The target is an HTH asnC-type domain-containing protein from Eubacteriales: MIDRINLDILRCLRENARCKASDISHKVNLSVSAVIERIRRMEAAGIIRQYTVLIDPKQVGNDLTALMEVSLEHPKYYDDLVDMIRRHPNVAECHYLTGEFDFLLKIITDSSASLEQIHRTIKSIPGVSATKTHFVLKTIKDEVAMLPDHLD

The starting design is a 75-residue minibinder with three helices: GMSRAERLEDAFGRVIYRVAKIIWYSRKFGENSPVVQAVARELERELRRFARALRAYGAFDREAYARRFRDYLSQ

Computed backbone of the complex, before any changes:
Amino acid sequence: MIDRINLDILRCLRENARCKASDISHKVNLSVSAVIERIRRMEAAGIIRQYTVLIDPKQVGNDLTALMEVSLEHPKYYDDLVDMIRRHPNVAECHYLTGEFDFLLKIITDSSASLEQIHRTIKSIPGVSATKTHFVLKTIKDEVAMLPDHLD
Amino acid sequence: GMSRAERLEDAFGRVIYRVAKIIWYSRKFGENSPVVQAVARELERELRRFARALRAYGAFDREAYARRFRDYLSQ
Repeated sequence: MIDRINLDILRCLRENARCKASDISHKVNLSVSAVIERIRRMEAAGIIRQYTVLIDPKQVGNDLTALMEVSLEHPKYYDDLVDMIRRHPNVAECHYLTGEFDFLLKIITDSSASLEQIHRTIKSIPGVSATKTHFVLKTIKDEVAMLPDHLD
Repeated sequence: GMSRAERLEDAFGRVIYRVAKIIWYSRKFGENSPVVQAVARELERELRRFARALRAYGAFDREAYARRFRDYLSQ
């Protein structure tokens, strides 16, 4: 359960994960050691899942993003599909959906040729009955570390 | 477009797939899970769609569809 102080700590980390514990301590009016202990507890509880960086894909040669809808012919293929998708280096996201398609994949890759190959690979996975691919022209917003506005 | 027969086939496929999802995902996620509840609501909509397709088609080989239903669920 998150209290107000932990929420404020998370807001600081969202703005700048390289923010020093001393800077956070001043903002939340706690000692540096109290801030460090609260962060450690949030890490242990899984509230803070990991520390990472956001990278501009185009600047590292990943010029193409596609969204791919995937359907299974039978739900018995669910576990094998998920296992294969988790291992695929070009699939950045996989979401299970309600509606006409079962999954939405986000694919990030360097060229149209590699996108075609990835599409063929995914389409060939046992149980995949239909796919629909959308080429992403521009990513307008992809916010991470979403936090509630306040606690009651 | 789709003929009346093709619409009936499509509607039937949508129904049996949702039934299969309920069976498999109840075991995997629990029958009261949000996933199973969402599929149950989809099944209700697909059943209404199937009933409309059946009325429009006018003929229904009950035994052929029953066999397909059983075969699909036994996978």

The site has two parts. Target residues L72 to D79 run from a strand through a loop into a helix, presenting H74, P75 and Y78 for packing. Beside them, Y96 to D102 form a strand-loop-strand segment carrying the acidic E100 and D102. The binder lays helix 1 across both, supported by its other helices. All structures and binding effects here are computed rather than measured, so they may be mistaken.

The first mutant, D10E/F60Y, changes a helix 1 residue and a loop residue of the binder, neither in steady contact with the target. It ranks about the same, and the starting design remains the current lead. The new side chains make no lasting contact either, which probably explains the indifference.

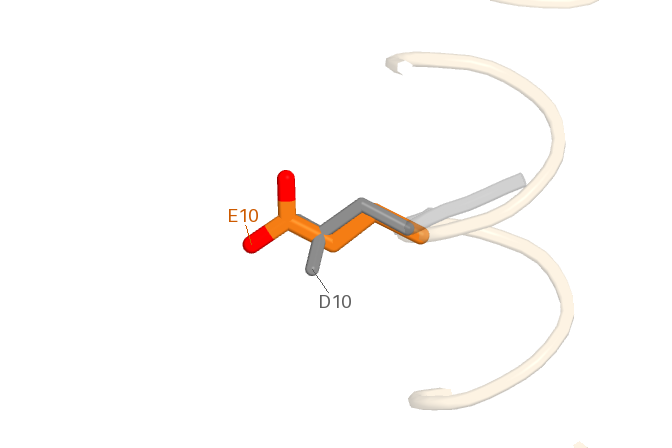
Binder edit D10E, with no target residue near enough to draw; close-ups show old side chains in gray, new ones in orange and target residues in blue. The close-ups each come from a single predicted structure, whose polar contacts are dashed; the text follows the consensus of the predictions, so the two can differ.

In Y17F/E42Y, binder Y17 starts out lying along target L72 to P75, hydrogen-bonded to the L72 backbone and D102, while binder E42 meets target T98 and bonds to the G99 backbone. The mutant ranks far worse and cannot be placed reliably. Phenylalanine lacks the bonding hydroxyl, though the bulky ring at 42 could equally be responsible.

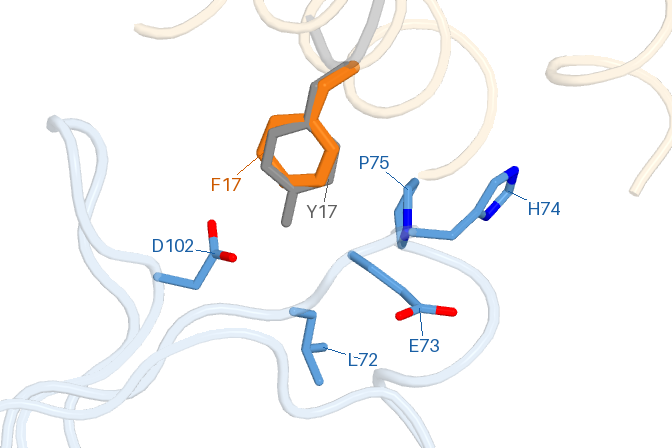
Y17F beside target L72 to P75 and D102.

E42P/Y72L replaces the same glutamate along with binder Y72 in helix 3, which rests on target H74 and hydrogen-bonds to the E73 backbone. This is predicted to impair binding severely, leaving no dependable pose. Proline may distort helix 2, and leucine offers neither ring nor hydroxyl.

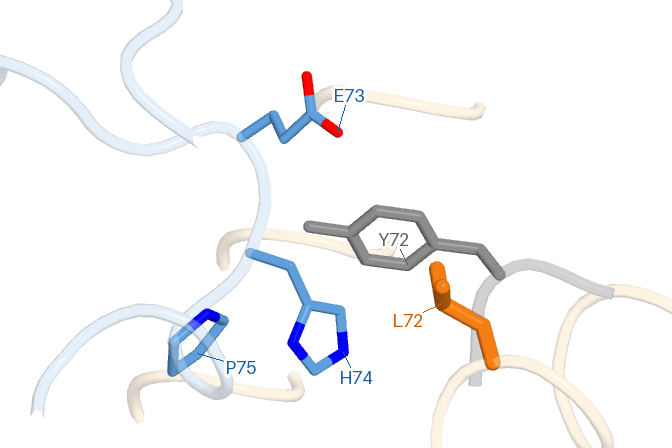
Y72L beside target E73, H74 and P75.

Binder W24 covers target H74, P75 and K76, and binder F29 leans on target Y78. Changing them together, as W24F/F29D, ranks worse. The new contacts are uncertain, but a smaller ring at 24 and a carboxylate at 29 plausibly give up nonpolar packing.

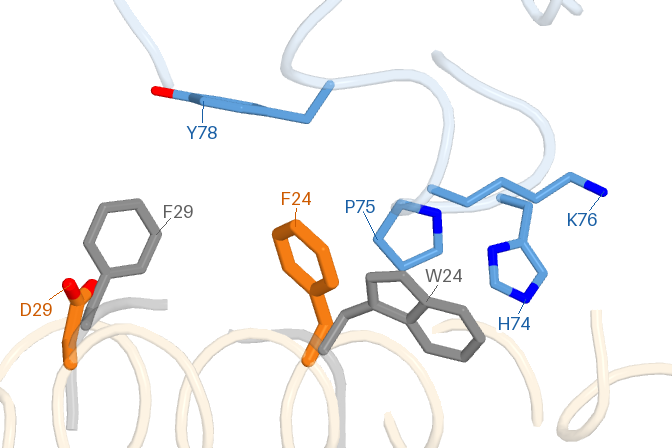
W24F and F29D with target H74, P75, K76 and Y78.

E42R/Q75K puts positive charges at the binder's contact with target G99 and at its C-terminus, where Q75 touches target H74 and hydrogen-bonds to K76. The pair is predicted to impair binding, and its placement is unclear. Lysine may be repelled by target K76, and arginine cannot accept a backbone hydrogen bond as glutamate can.

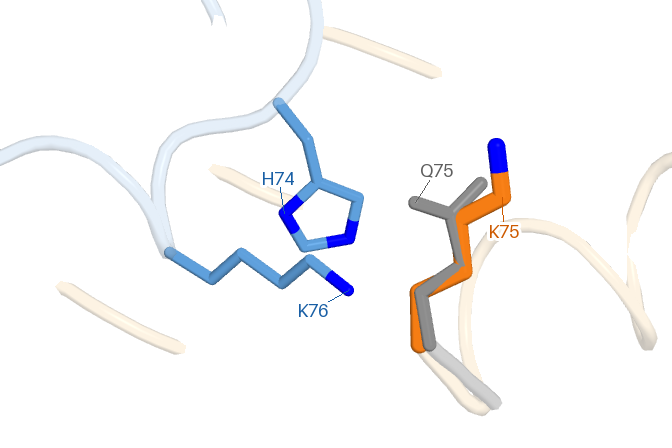
Q75K next to target H74 and K76.

K28F/Q75H alters that terminal glutamine and binder K28, which lies against target Y78 and forms a salt bridge with D79. It ranks far worse. With no trustworthy pose, I can only suspect the lost charge pair, a poor histidine fit near target K76, or both.

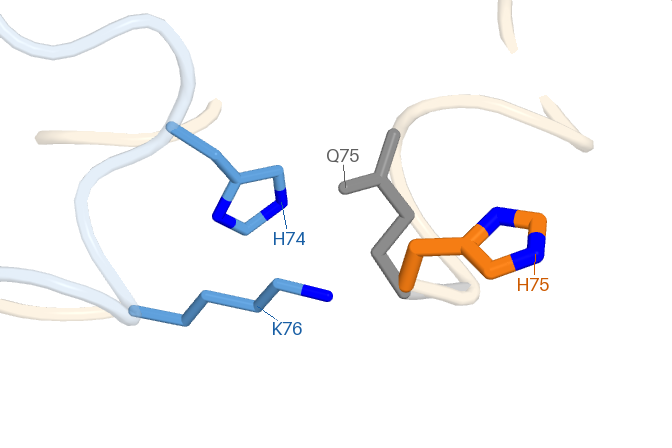
Q75H near target H74 and K76, with the mutant laid onto the earlier design's pose.

K21R/R49M concerns binder K21, which touches target P75 and pairs with D102, and binder R49, which has no steady partner on the target. The result ranks worse, without a settled pose. Arginine keeps the charge, so its broader head may fit poorly, or the methionine may affect helix 2 indirectly.

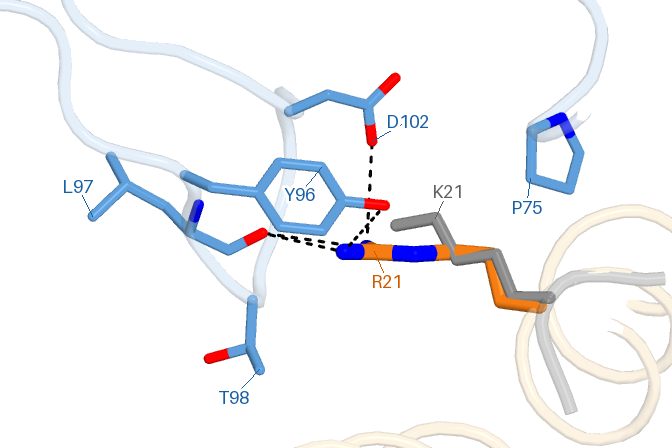
K21R among target P75, Y96, L97, T98 and D102.

A20N/Y72W enlarges two binder residues: A20, which sits against target P75, and Y72, on target H74. The prediction is of greatly impaired binding, with no clear arrangement of the chains. Asparagine may crowd the proline, while tryptophan is unlikely to reproduce tyrosine's bond to the target backbone.

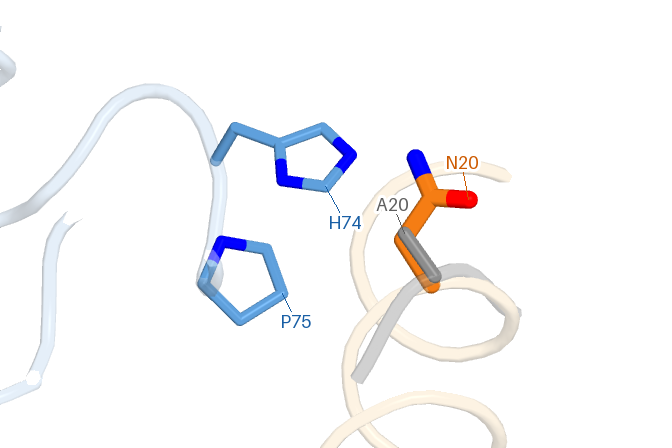
A20N facing target H74 and P75.

With K21V/K28A, small nonpolar residues replace the binder lysines that pair with target D102 and D79. The mutant ranks far worse. Its contacts cannot be read reliably, but neither replacement could give the target a polar partner, which is a likely cost.

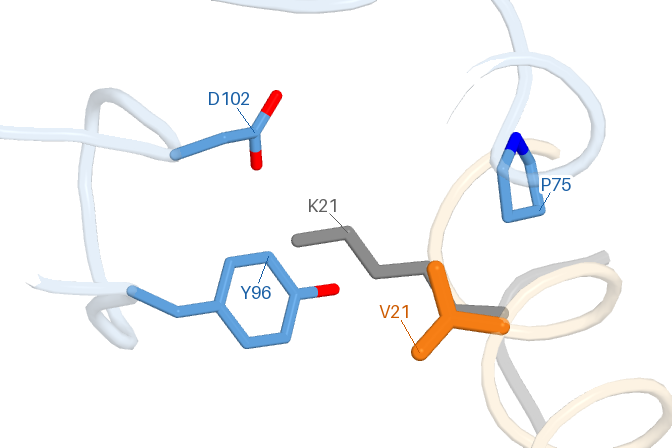
K21V with target P75, Y96 and D102.

W24Y/Y25F edits neighboring binder rings, W24 over target H74 to K76 and Y25 against target P75, Y78 and Y96. It ranks better and becomes the current lead. Y24 lies against target P75, K76 and Y78 and adds a hydrogen bond to D79. F25 keeps Y78 and Y96, while binder F29 loses touch with Y78. The new bond is an appealing explanation, although the two edits are not separated here.

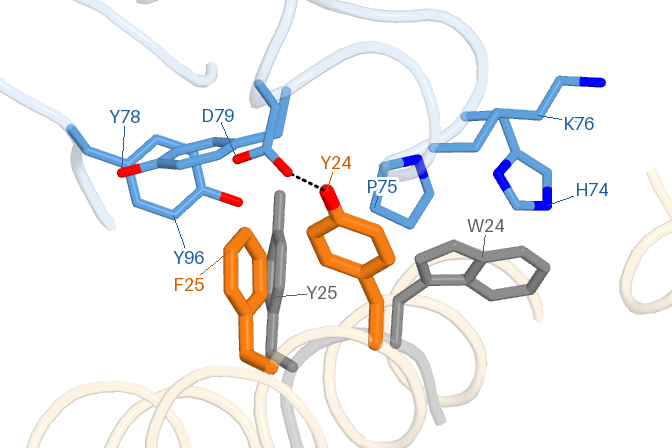
W24Y and Y25F against target H74, P75, K76, Y78, D79 and Y96.

Y24W/E42S restores tryptophan in place of the tyrosine bonded to target D79 and shortens the glutamate at target T98 and G99. This ranks worse than the current lead. W24 resumes its earlier packing without the D79 bond, and S42 makes no steady contact. Binder F25 gains target P75, but the backbone of binder Y72 loses its bond to H74. The missing hydrogen bonds probably outweigh the added packing.

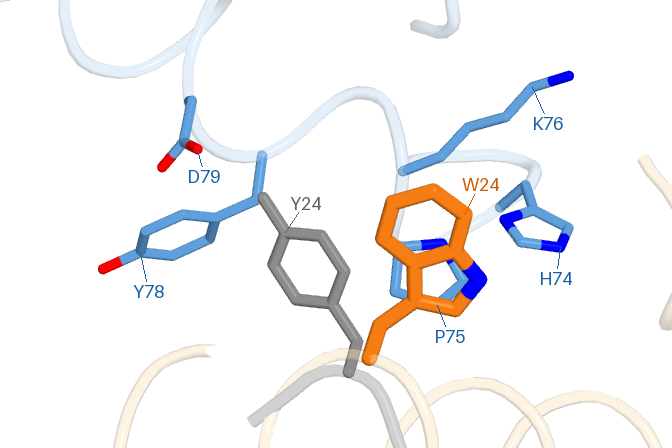
Y24W with target H74, P75, K76, Y78 and D79.

A20G/F25Y removes the binder methyl group on target P75 and returns a hydroxyl to the ring by target Y78 and Y96. It is predicted to impair binding sharply, and no reliable pose emerges. Since the starting design accommodates Y25, I lean toward blaming glycine, which sheds packing and tends to loosen helices.

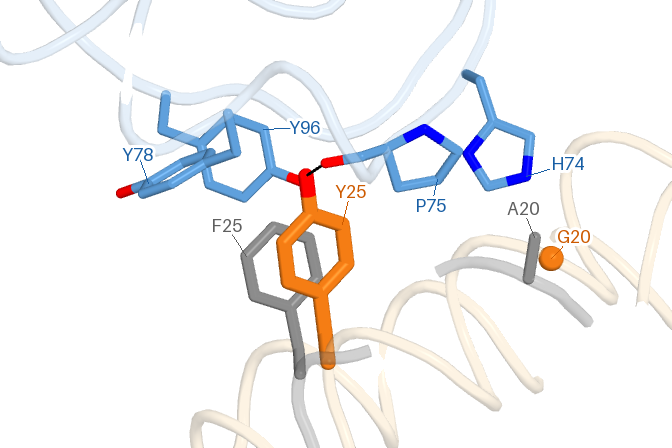
A20G and F25Y near target H74, P75, Y78 and Y96.

E42K/L73F reverses the charge facing target G99 and enlarges binder L73, which has no regular target contact. The mutant ranks far worse, its position on the target unresolved. Lysine cannot accept the backbone hydrogen bond, and phenylalanine might disturb the binder's own packing.

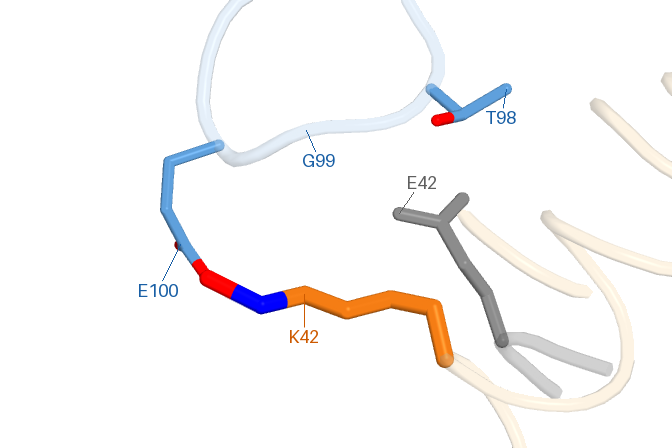
E42K at target T98, G99 and E100.

Both edits of V35I/E46Y fall in binder helix 2, where V35 only grazes target Y96 and E46 sits near the like-charged target E100. They are predicted to improve binding, and both pass into the current lead. I35 makes no steady contact, whereas Y46 hydrogen-bonds to E100. Trading repulsion for a bond is the likely gain, though isoleucine could contribute within the binder.

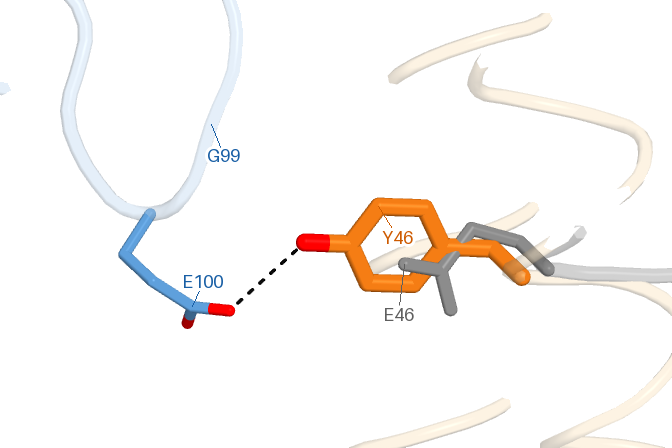
E46Y beside target G99 and E100.

R14V/Y24L puts aliphatic side chains at binder R14, salt-bridged to target E100, and binder Y24, which packs on the target helix and bonds to D79. It ranks far worse and yields no credible pose. Neither side chain can hydrogen-bond to a carboxylate, so both parts of the site probably lose an anchor.

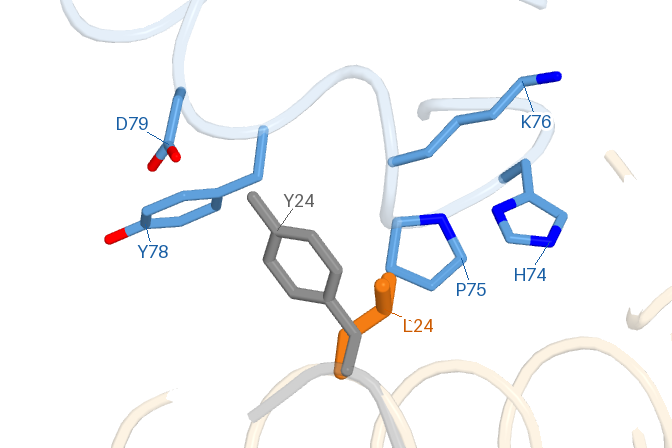
Y24L near target H74, P75, K76, Y78 and D79, with the mutant superimposed on the earlier design's pose.

A20I/E42Q adds bulk to the binder alanine on target P75 and neutralizes the glutamate bonded to target G99. Predicted binding is heavily impaired, and the geometry is uncertain. Isoleucine may hold helix 1 off the proline, and an amide may be a weaker backbone partner than a carboxylate.

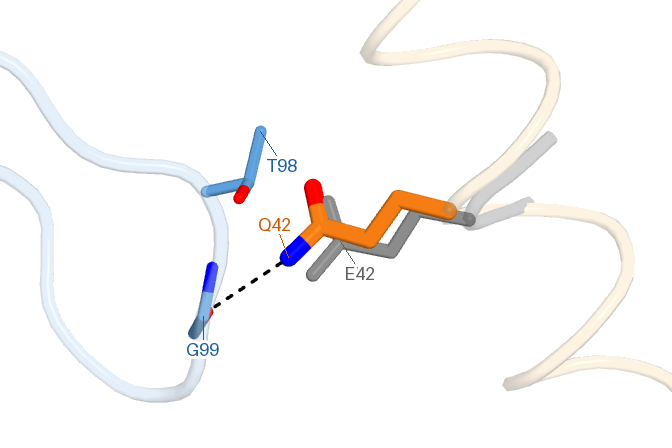
E42Q next to target T98 and G99.

K21Q/L73V exchanges the binder lysine on target P75 and D102 for a neutral amide and trims binder L73, still without a steady target contact. The mutant ranks better and becomes the current lead. Q21 stays on P75 and hydrogen-bonds to target Y96, V73 remains uninvolved, and binder Y17 loses its bond to the target L72 backbone. The salt bridge thus seems dispensable. A slender polar side chain may suit position 21 better than arginine or valine, although each was tested alongside another edit.

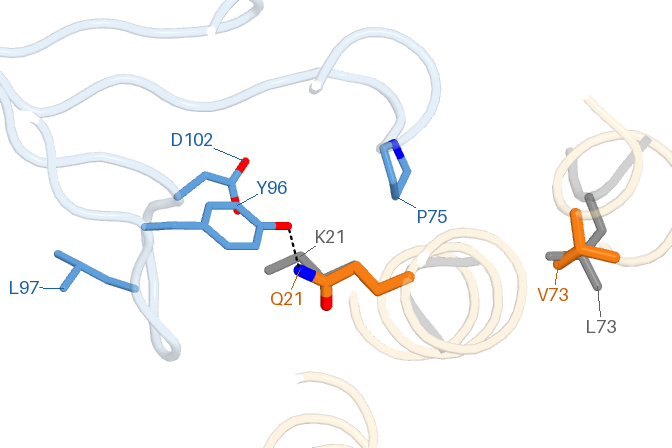
K21Q and L73V, with target P75, Y96, L97 and D102.

The best design overall carries K21Q/W24Y/Y25F/V35I/E46Y/L73V and ranks far better than the start, with a confidently predicted interface. Its sequence is: GMSRAERLEDAFGRVIYRVAQIIYFSRKFGENSPIVQAVARELERYLRRFARALRAYGAFDREAYARRFRDYVSQ

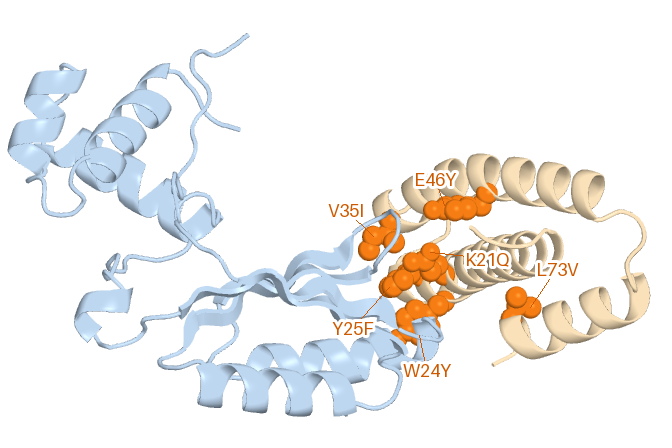
The final complex, with the target in pale blue, the binder in pale orange and side chains that differ from the start as orange spheres.

The predictions favor a binder whose helix 1 surrounds target P75 and offers polar partners to the nearby acids. That means tyrosines at binder positions 17 and 24 for target D102 and D79, alanine at 20 against the proline, glutamine at 21 for target Y96, and phenylalanine at 25 on target Y78 and Y96. On the flanks, binder R14 and K28 form salt bridges with target E100 and D79, and binder R18 bonds to the target G99 backbone. Helix 2 is best served by glutamate at 42, also for G99, and tyrosine at 46 for E100. Binder Y72 and Q75 hold target E73, H74 and K76.

The predictions disfavor resizing binder A20, replacing binder E42, Y72 or Q75, leaving an acid at 46, and putting nonpolar side chains where the binder bonds to target carboxylates. Because every mutant carries paired edits, these preferences are inferences, best supported where different replacements point the same way, as at 20 and 42.